Side-chain swaps in a nanobody against ribosome-binding factor A

The target is ribosome-binding factor A from Flavobacteriia, possibly a single domain of it.

Target sequence: MDSNRQQKVGKLFQEELAEAFRKWASELFPGNLVSVTEVKVTPDLSIAKVFISIFPNDKKDEILQEINTQAPYFRGILSKGAAKNMRLTPELIFRLDPTLDEMDKIDRALSGKGNNPIL

Starting nanobody, numbered sequentially like the target: QVQLVESGGGLVQPGGSLRLSCAASRSSSSIEAMGWYRQAPGKERESVASHLENGNTNYADSVKGRFTISRDNAKNTVYLQMNSLKPEDTAVYYCTTVTSSNGKISWGQGTQVTVSS

Computed backbone of the complex, before any changes:
């Protein structure tokens, strides 16, 4: 579904934003690692969906809220870097990567502690 | 892909101590964080302690002052020293890692810690 251009832009954004989040989180949330697991861009490159992993996840909602408050800052980093030659820097949408919660549900199902396993 | 081997669990009386260890296999990606989660029967998995590559640590409020996380970078091994253990610390303890390549969390198989008189 994604074109080569969409995939290449997504990888460049992921790499640049991952470094930005690492530096940003080390100052504001020094006990948490904030990572970018994937960036998916729309075909017209107008929107970039940024998937965030937070470890440990004990402050995930607080950190996500602060990331959303700082969206112009992260968009500014892209506009000066990976997106500087694009007509418009994409609008950023931040989402939590569900992997931690999904693994817990899978573990419960496999151990027989949940209801009917979904496998 | 990082493989994790935990050890050090067991049965201990209230007020006792245990030391958990977890060795991570080497991988092509650097390990950005290591830590411990735990899961008591019927409860969701919760963070206990974490150690970031830069040396920063984090502890759940319920264990702060009693548990100490440490890391031996040469061995890619993380330790959890658990002092003044309480019955509510009874859980399966899981070692975790996060690698720089994709930010995904890797889980160990878990080691049982039981605190009872």
């Amino acid at each position: 579904m994604d074109s080569n251009r969409q995939q290449k832009v997504g990888k460049l954004f992921q790499e640049e934003l991952a470094e930005a989040f690492r530096k940003w989180a080390s100052e504001l949330f020094p006990g948490n690692l904030v990572s970018v697991t994937e960036v998916k861009v729309t075909p017209d490159l107008s929107i970039a969906k940024v998937f965030i992993s937070i470890f440990p996840n004990d402050k995930k909602d607080e950190i996500l809220q602060e990331i959303n408050t700082q969206a112009p800052y992260f968009r500014g980093i892209l506009s000066k870097g990976a997106a500087k030659n694009m007509r418009l820097t994409p609008e950023l949408i931040f989402r939590l990567d569900p992997t931690l919660d999904e693994m817990d549900k899978i573990d419960r199902a496999l151990s027989g502690k949940g209801n009917n396993p979904i496998l | 892909q990082v493989q994790l081997v935990e050890s050090g669990g067991g049965l201990v009386q209230p007020g006792g101590s245990l030391r958990l260890s977890c060795a991570a296999s080497r991988s092509s990606s650097s390990i950005e964080a290591m830590g411990w989660y735990r899961q008591a029967p019927g409860k969701e998995r919760e963070s206990v302690a974490s150690h970031l590559e830069n040396g920063n640590t984090n502890y759940a409020d319920s264990v702060k002052g009693r548990f100490t996380i440490s890391r031996d970078n040469a061995k890619n091994t993380v330790y959890l020293q658990m002092n003044s253990l309480k019955p509510e610390d009874t859980a399966v303890y899981y070692c975790t890692t996060v690698t720089s390549s994709n930010g995904k969390i890797s889980w160990g198989q878990g080691t049982q810690v039981t605190v009872s008189s």

No laboratory binding data stand behind what follows; the structures and the effects of every swap are computed.

1. Round 1 swaps Gly35Leu in CDR1 and Gly103Asn in CDR3 of the parent, here the starting nanobody. If this pair goes ahead, the parent is predicted to remain the better binder of the target by a wide margin, so neither swap is kept. In the parent, binder Gly35 only grazes target Phe55, while the backbone of Gly103 hydrogen-bonds to target Ser53. The variant has no reliable modelled placement, so its new contacts can't be read. Both swaps put bulk where there was none, which may be what the interface can't absorb.

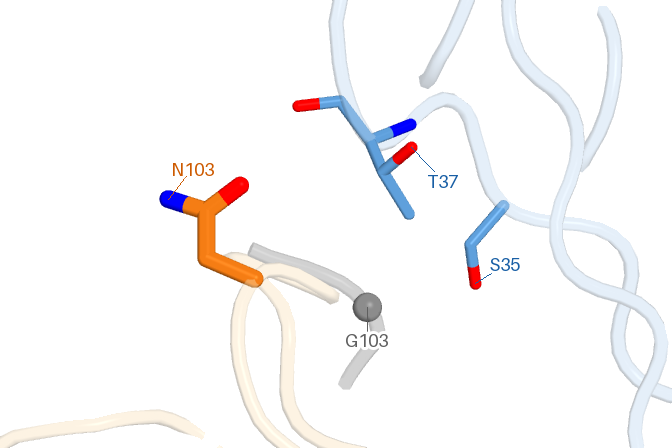
Close-up of Gly103Asn laid onto the starting design's pose, with the old residue gray, the new side chain orange and target residues Ser35 and Thr37 blue. Dashes in these pictures mark polar contacts in a single prediction; only those that persist from model to model count as bonds in the text.

2. Round 2 swaps Gly35Pro in CDR1 and Asn56Ile in CDR2. The interaction between the target and this variant is predicted to suffer badly, and the parent is unchanged. The side chain of binder Asn56 hydrogen-bonds to the backbone of target Pro30 and also rests against that proline. Isoleucine can't make that hydrogen bond, a likely part of the loss, though Gly35Pro changes at the same time and the variant's pose is too uncertain to separate the two.

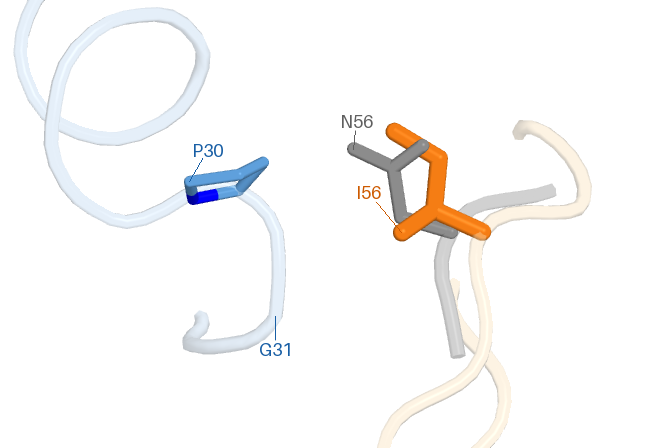
Close-up of Asn56Ile laid onto the earlier design's pose, with target residues Pro30 and Gly31.

3. Round 3 swaps Ser50Pro, Leu52Phe and Asn56Asp in CDR2 together with Ile105Pro in CDR3. This variant looks, by prediction, like a far worse binder than the parent, and all four swaps are dropped. In the parent, Ser50 sits on target Phe55 and Pro56, Leu52 on Gly31 and Asn32, Asn56 on Pro30, and Ile105 on Phe55 and Leu100. No dependable pose shows what replaces these contacts. Two prolines may disturb the loops that carry them, but the blame can't be divided among four changes.

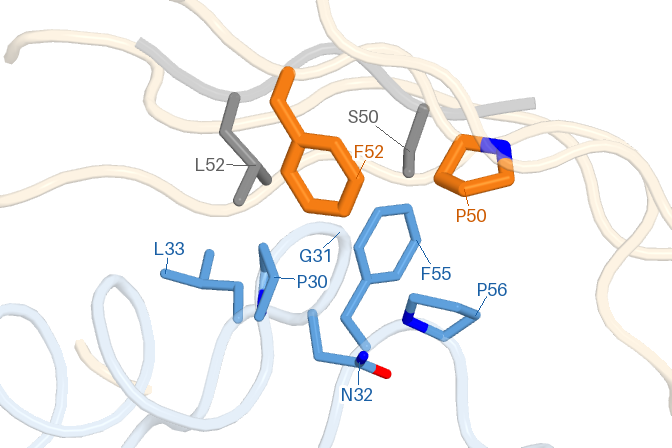
Close-up of Leu52Phe and Ser50Pro, with target residues Pro30, Gly31, Asn32, Leu33, Phe55 and Pro56.

4. Round 4 swaps Glu32Phe in CDR1 and Asn58Lys in CDR2. Bearing both substitutions, the binder is predicted to bind the target more strongly, and the pair is carried into the new parent. Phe32 gives up the salt bridge that Glu32 made with target Arg22, but lies against Arg22 and Leu33 instead. Lys58 stays on Gly31, hydrogen-bonds to Asn32 and forms a salt bridge with Asp58, despite having the like-charged Lys59 nearby. The new charge pairing probably helps, though the two swaps aren't separated.

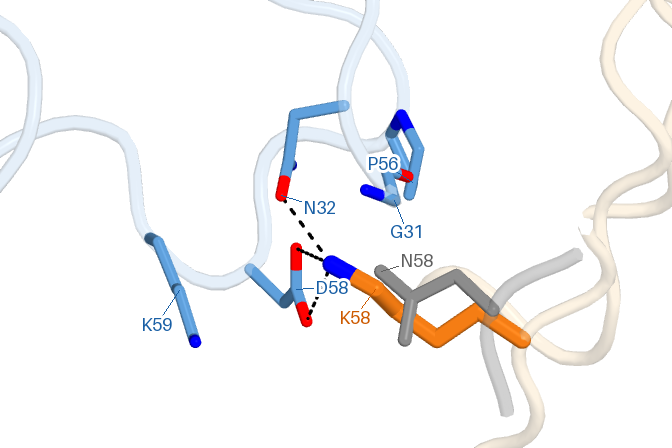
Close-up of Asn58Lys, with target residues Gly31, Asn32, Pro56, Asp58 and Lys59.

5. Round 5 swaps Phe32Thr in CDR1, Ser50Tyr and Asn56Tyr in CDR2, and Gly103Leu in CDR3. If these go ahead, the parent is predicted to be much the better binder of the target, so it stands. Phe32 had covered Arg22 and Leu33, Ser50 had fitted against Phe55 and Pro56, Asn56 had bonded to the backbone of Pro30, and the backbone of Gly103 had bonded to Ser53. The variant's placement is unreliable. One small residue replaces a large aromatic while three large ones replace smaller residues, a plausible mismatch of size.

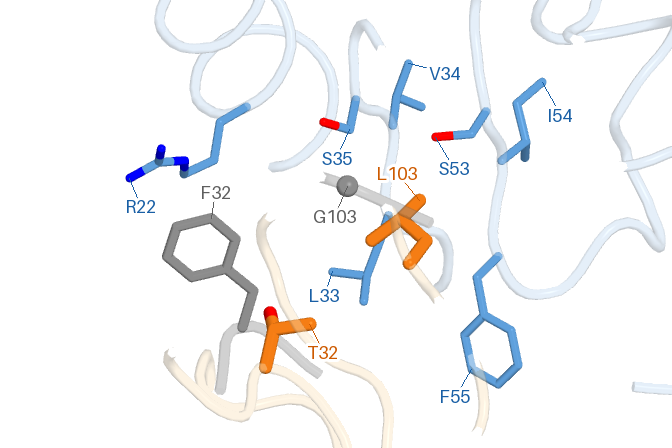
Close-up of Gly103Leu and Phe32Thr, with target residues Arg22, Leu33, Val34, Ser35, Ser53, Ile54 and Phe55.

6. Round 6 swaps Asn54Asp in CDR2 and Asn102Ser, Lys104Arg and Ile105Gln in CDR3. The interaction between the target and this variant is predicted to benefit, and all four swaps join the parent. Arg104 keeps the contact with target Thr37 that Lys104 had, and adds a salt bridge with Asp97 and a hydrogen bond to Thr99. Gln105 still lies on Phe55, Ser102 still skims Val36 and Thr37, and Asp54 touches nothing steadily. Arginine's new polar contacts are the likeliest source of the gain, although Asn56 loses its bond to the Pro30 backbone and moves onto Gly31.

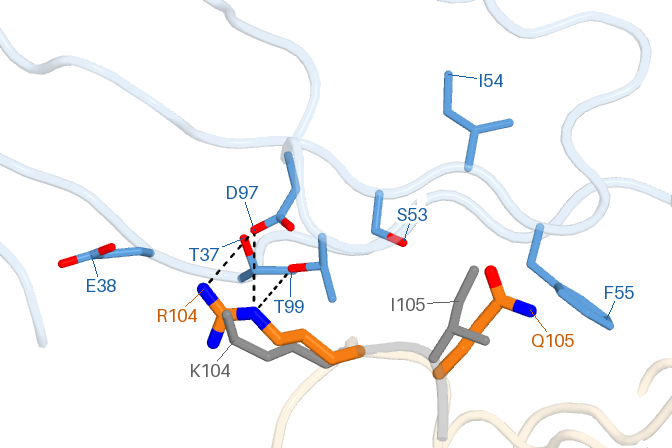
Close-up of Lys104Arg and Ile105Gln, with target residues Thr37, Glu38, Ser53, Ile54, Phe55, Asp97 and Thr99.

7. Round 7 swaps Ser30Arg in CDR1 and Ser106Ile in CDR3. This variant looks, in the predictions, like a better binder than the parent, and both swaps are carried forward. Neither position has a steady contact with the target before or after, so the direct contacts don't explain the result. The modelled pose does shift: binder Tyr37 now rests on target Asn57, and Arg104 adds a salt bridge with Glu38. The gain may come through that shift, but what causes it is unclear.

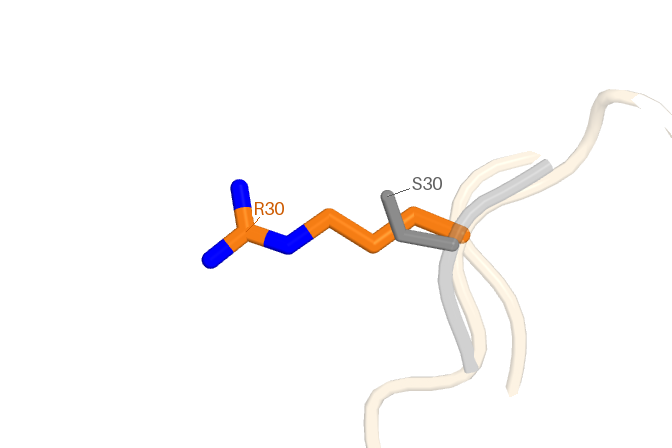
Close-up of Ser30Arg, with no target residue close enough to be drawn.

8. Round 8 swaps Ala33Gly in CDR1 and Leu52Ala in CDR2. Bearing these substitutions, the binder is predicted to bind the target far less strongly, and the parent holds. Ala33 had sat on Phe55, and Leu52 on Gly31, Asn32 and Phe55; their replacements do little more than brush Leu33. A new salt bridge between binder Glu53 and target Arg22 doesn't make up for this. Two side chains lose apolar surface, which fits the weaker prediction.

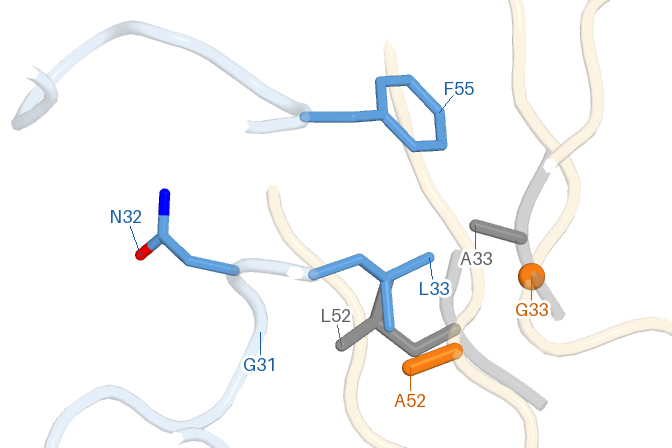
Close-up of Leu52Ala and Ala33Gly, with target residues Gly31, Asn32, Leu33 and Phe55.

9. Round 9 swaps Lys58Asn in CDR2 and Gly103Leu in CDR3. If the pair goes ahead, the parent is predicted to be by far the better binder of the target, and it stays. Lys58 loses its salt bridge with Asp58, its bond to Asn32 and its place on Gly31; Asn58 rests on Pro56 instead. Leu103 presses on Thr37, and Arg104 no longer pairs with Glu38. Asparagine carries no charge to offer Asp58, which probably accounts for part of the drop.

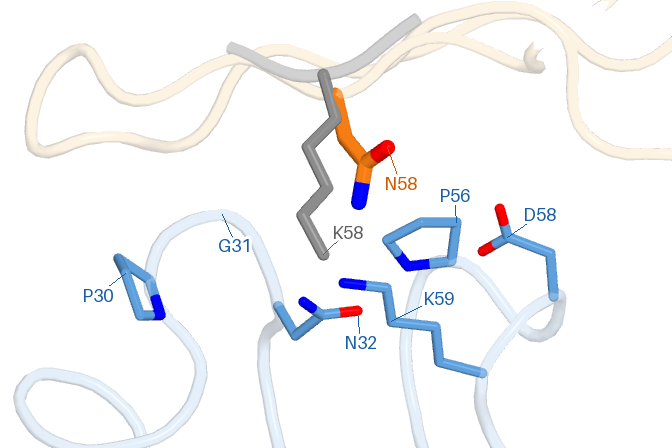
Close-up of Lys58Asn, with target residues Pro30, Gly31, Asn32, Pro56, Asp58 and Lys59.

10. Round 10 swaps Phe32Leu in CDR1, Lys58Ser in CDR2, and Thr99Leu and Gln105Pro in CDR3. The interaction between the target and this variant is predicted to suffer, and none of the four is kept. Leu32 holds Leu33 but not Arg22. Ser58 bonds to the backbone of Gly31 and has no salt bridge. Pro105 moves from Phe55 to Leu100, while residue 99 makes no steady contact either way. The missing charge at position 58 is one likely cost among several changes.

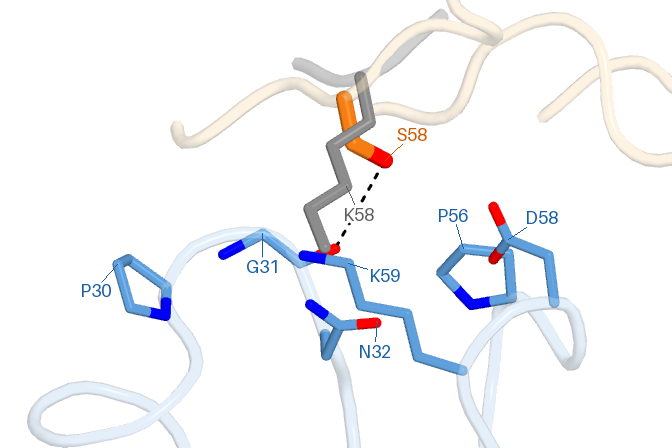
Close-up of Lys58Ser, with target residues Pro30, Gly31, Asn32, Pro56, Asp58 and Lys59.

11. Round 11 swaps Ala33Ser and Gly35Arg, both in CDR1. This variant looks, as modelled, like a far worse binder than the parent, which is retained. Ala33 sits on target Phe55 and Gly35 just skims the same ring. The variant can't be placed with confidence, so its contacts are unknown. Bringing a long, charged side chain to a spot beside an aromatic ring, where glycine left room, is a plausible cause.

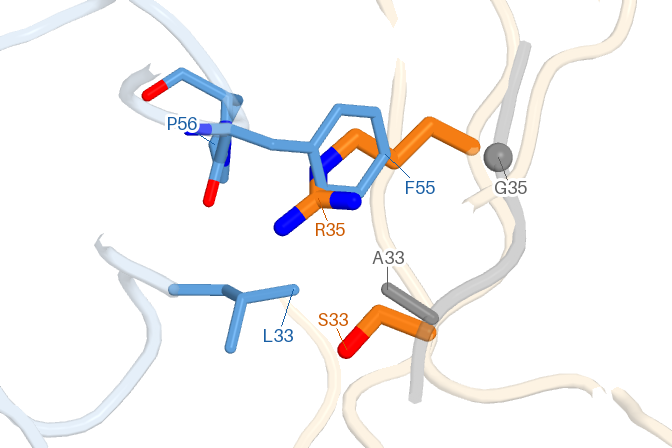
Close-up of Gly35Arg and Ala33Ser laid onto the earlier design's pose, with target residues Leu33, Phe55 and Pro56.

12. Round 12 swaps Ser50Gly in CDR2 and Ser102Ile in CDR3. Bearing these substitutions, the binder is predicted to bind the target far less strongly, so the parent is unchanged. Gly50 merely skims Phe55 and Pro56, where Ser50 had a firm contact. Ile102 gains a hold on Thr37, yet Arg104 loses its salt bridge with Glu38. The extra bulk at 102 may disturb its charged neighbor, though the change at 50 could matter as much.

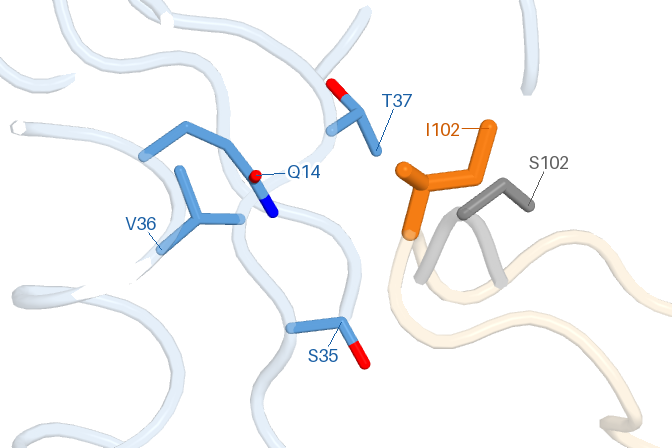
Close-up of Ser102Ile, with target residues Gln14, Ser35, Val36 and Thr37.

13. Round 13 swaps Phe32Glu in CDR1, Asp54Asn in CDR2, and Gly103Lys and Gln105Ala in CDR3. If they go ahead, the parent is predicted to remain the better binder of the target, and it does stay. Glu32 only skims Leu33 and Ser35 and doesn't recover a salt bridge with Arg22. Lys103 lies on Thr37, Ala105 scarcely reaches Phe55, and Asn54 has no steady contact. Asn56 regains its bond to the Pro30 backbone. The loss of aromatic and other side-chain surface is a reasonable explanation.

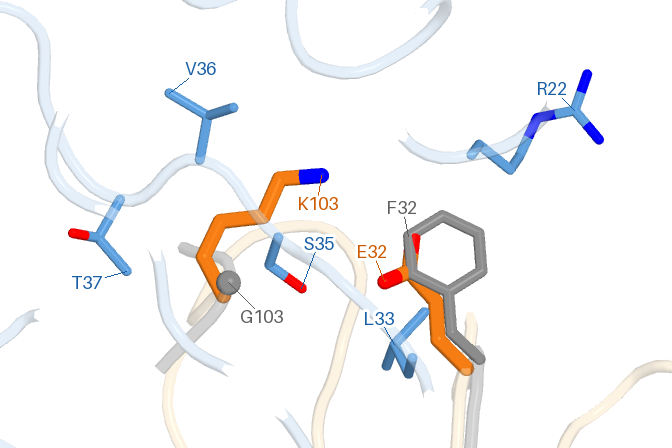
Close-up of Gly103Lys and Phe32Glu, with target residues Arg22, Leu33, Ser35, Val36 and Thr37.

14. Round 14 swaps Asn56Ala in CDR2 and Ser102Leu in CDR3. The interaction between the target and this variant is predicted to suffer heavily, and both swaps are discarded. Ala56 hardly meets Gly31, where Asn56 had settled. Leu102 makes contacts of its own with Gln14 and Thr37, but Phe32 comes away from Arg22 and Leu33, and Arg104 from Thr37. The larger side chain at 102 may gain its contacts at the expense of others.

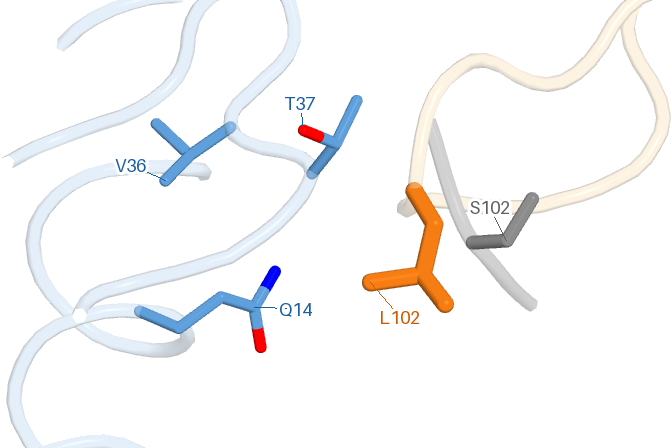
Close-up of Ser102Leu, with target residues Gln14, Val36 and Thr37.

15. Round 15 swaps Lys58Val in CDR2 and Gly103Lys in CDR3. This variant looks, by prediction, like a far worse binder than the parent, which stands. Val58 keeps the contact with Gly31 but loses both the bond to Asn32 and the salt bridge with Asp58. Lys103 settles on Thr37, and Arg104 parts from Glu38. An apolar side chain can't answer the charge of Asp58, a likely contributor.

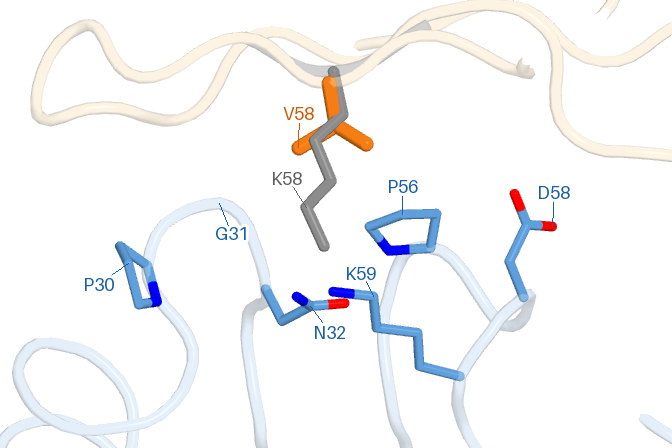
Close-up of Lys58Val, with target residues Pro30, Gly31, Asn32, Pro56, Asp58 and Lys59.

16. Round 16 swaps Phe32Tyr in CDR1 and Leu52Thr in CDR2. Bearing the two substitutions, the binder is predicted to bind the target less strongly, and the parent is kept. Tyr32 holds the same neighbors as Phe32, Arg22 and Leu33. Thr52 stays on Gly31 but lets go of Asn32 and Phe55. Threonine is smaller and more polar than leucine, which may explain the loss, although a cost from the tyrosine isn't excluded.

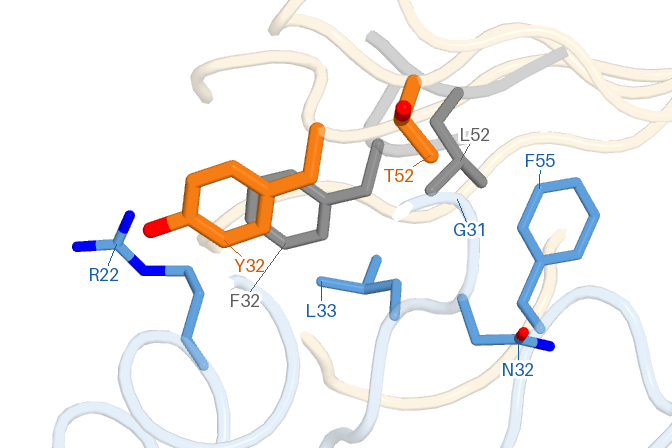
Close-up of Leu52Thr and Phe32Tyr, with target residues Arg22, Gly31, Asn32, Leu33 and Phe55.

17. Round 17 swaps Phe32His in CDR1, Ser50Thr and Leu52Ile in CDR2, and Gly103Ala in CDR3. If all four go ahead, the parent is predicted to be the better binder of the target, so it remains. His32 keeps Arg22 and Leu33, Thr50 keeps Phe55 and Pro56, and Ile52 keeps Gly31 and Phe55 but not Asn32. Ala103 lies on Thr37, and Tyr37 loses its packing against Asn57. With most contacts preserved, these changes don't clearly explain the result.

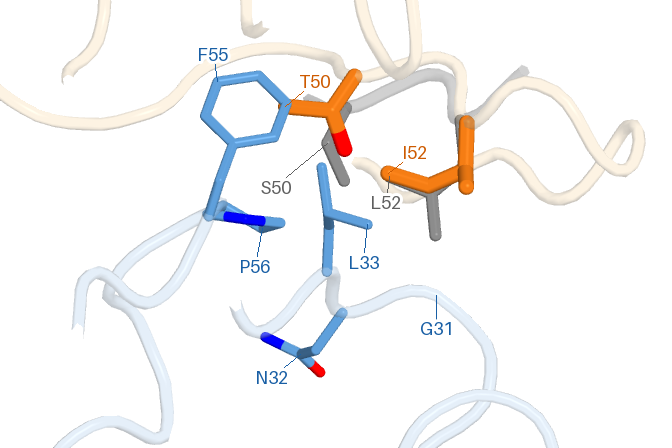
Close-up of Leu52Ile and Ser50Thr, with target residues Gly31, Asn32, Leu33, Phe55 and Pro56.

18. Round 18 swaps Lys58Glu in CDR2 and Ser102Arg in CDR3. The interaction between the target and this variant is predicted to suffer severely, and the parent is unchanged. Glu58 still bonds to Asn32 but now pairs with Lys59 instead of Asp58. Arg102 reaches Gln14 and the backbone of Thr37. The pose shifts, and Phe32 loses Arg22 and Leu33. Glutamate near Asp58 puts like charges close together, a probable part of the trouble.

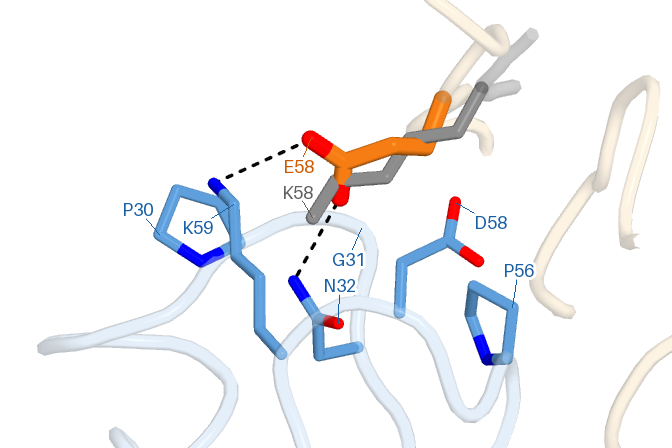
Close-up of Lys58Glu, with target residues Pro30, Gly31, Asn32, Pro56, Asp58 and Lys59.

19. Round 19 swaps Phe32Trp in CDR1 and Arg104His in CDR3. This variant looks, in the computed comparison, like a worse binder than the parent, and neither swap is adopted. Trp32 keeps Arg22 and Leu33 and adds Ser35. His104 keeps only Thr37, losing Thr99 and the salt bridges with Glu38 and Asp97. Those lost charge pairs are the likelier cause, though the tryptophan isn't cleared.

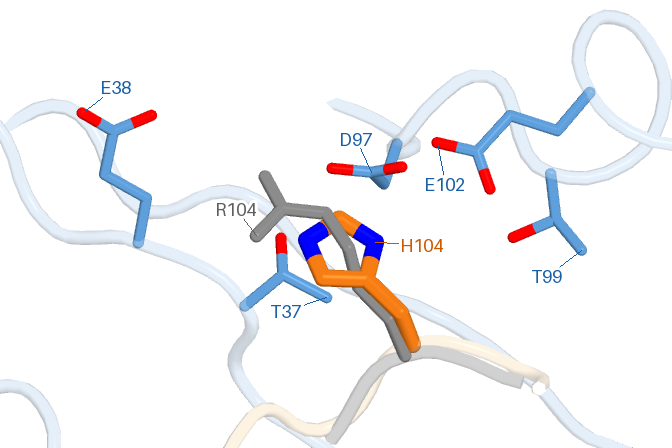
Close-up of Arg104His, with target residues Thr37, Glu38, Asp97, Thr99 and Glu102.

The overall best is therefore the parent that emerged from round 7, predicted to bind far better than the starting nanobody. It carries Ser30Arg, Glu32Phe, Asn54Asp, Asn58Lys, Asn102Ser, Lys104Arg, Ile105Gln and Ser106Ile.

Final sequence: QVQLVESGGGLVQPGGSLRLSCAASRSSSRIFAMGWYRQAPGKERESVASHLEDGNTKYADSVKGRFTISRDNAKNTVYLQMNSLKPEDTAVYYCTTVTSSSGRQIWGQGTQVTVSS

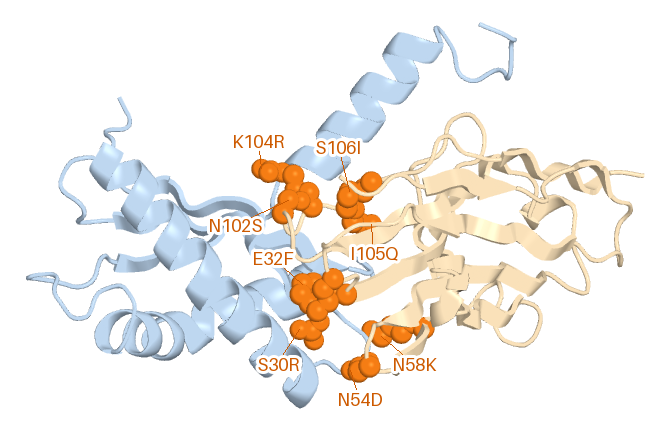
The whole final complex, with the target pale blue, the binder pale orange and the side chains that differ from the start shown as orange spheres.

What this target wants, as far as the predictions go, is a binder that covers the apolar patch around target Phe55 and Leu33 and meets the charges on either side. Every round changed more than one residue, so each lesson is a tendency, not a proven single effect.

For the patch, the predictions favor leucine at binder position 52, with small residues at 33 and 50: alanine and serine. Phenylalanine is favored at 32, against Arg22 and Leu33; every replacement there came in a weaker variant, even those that kept its contacts. Position 105 tolerates a change from isoleucine to glutamine, both of which lie on Phe55, while proline and alanine appear only in weaker variants.

For the charges, they favor lysine at 58, facing Asp58, and arginine at 104, facing Glu38 and Asp97. Neutral or acidic residues at 58, and histidine at 104, all come with losses. Asparagine suits position 56, near Pro30 and Gly31.

What to avoid is bulk at 35, 102 and 103, where glycine, serine and glycine sit close to the target; larger residues there never appear in an improved variant. The benefit that came with Ser30Arg and Ser106Ile remains unexplained by contacts, and is best treated as particular to this design.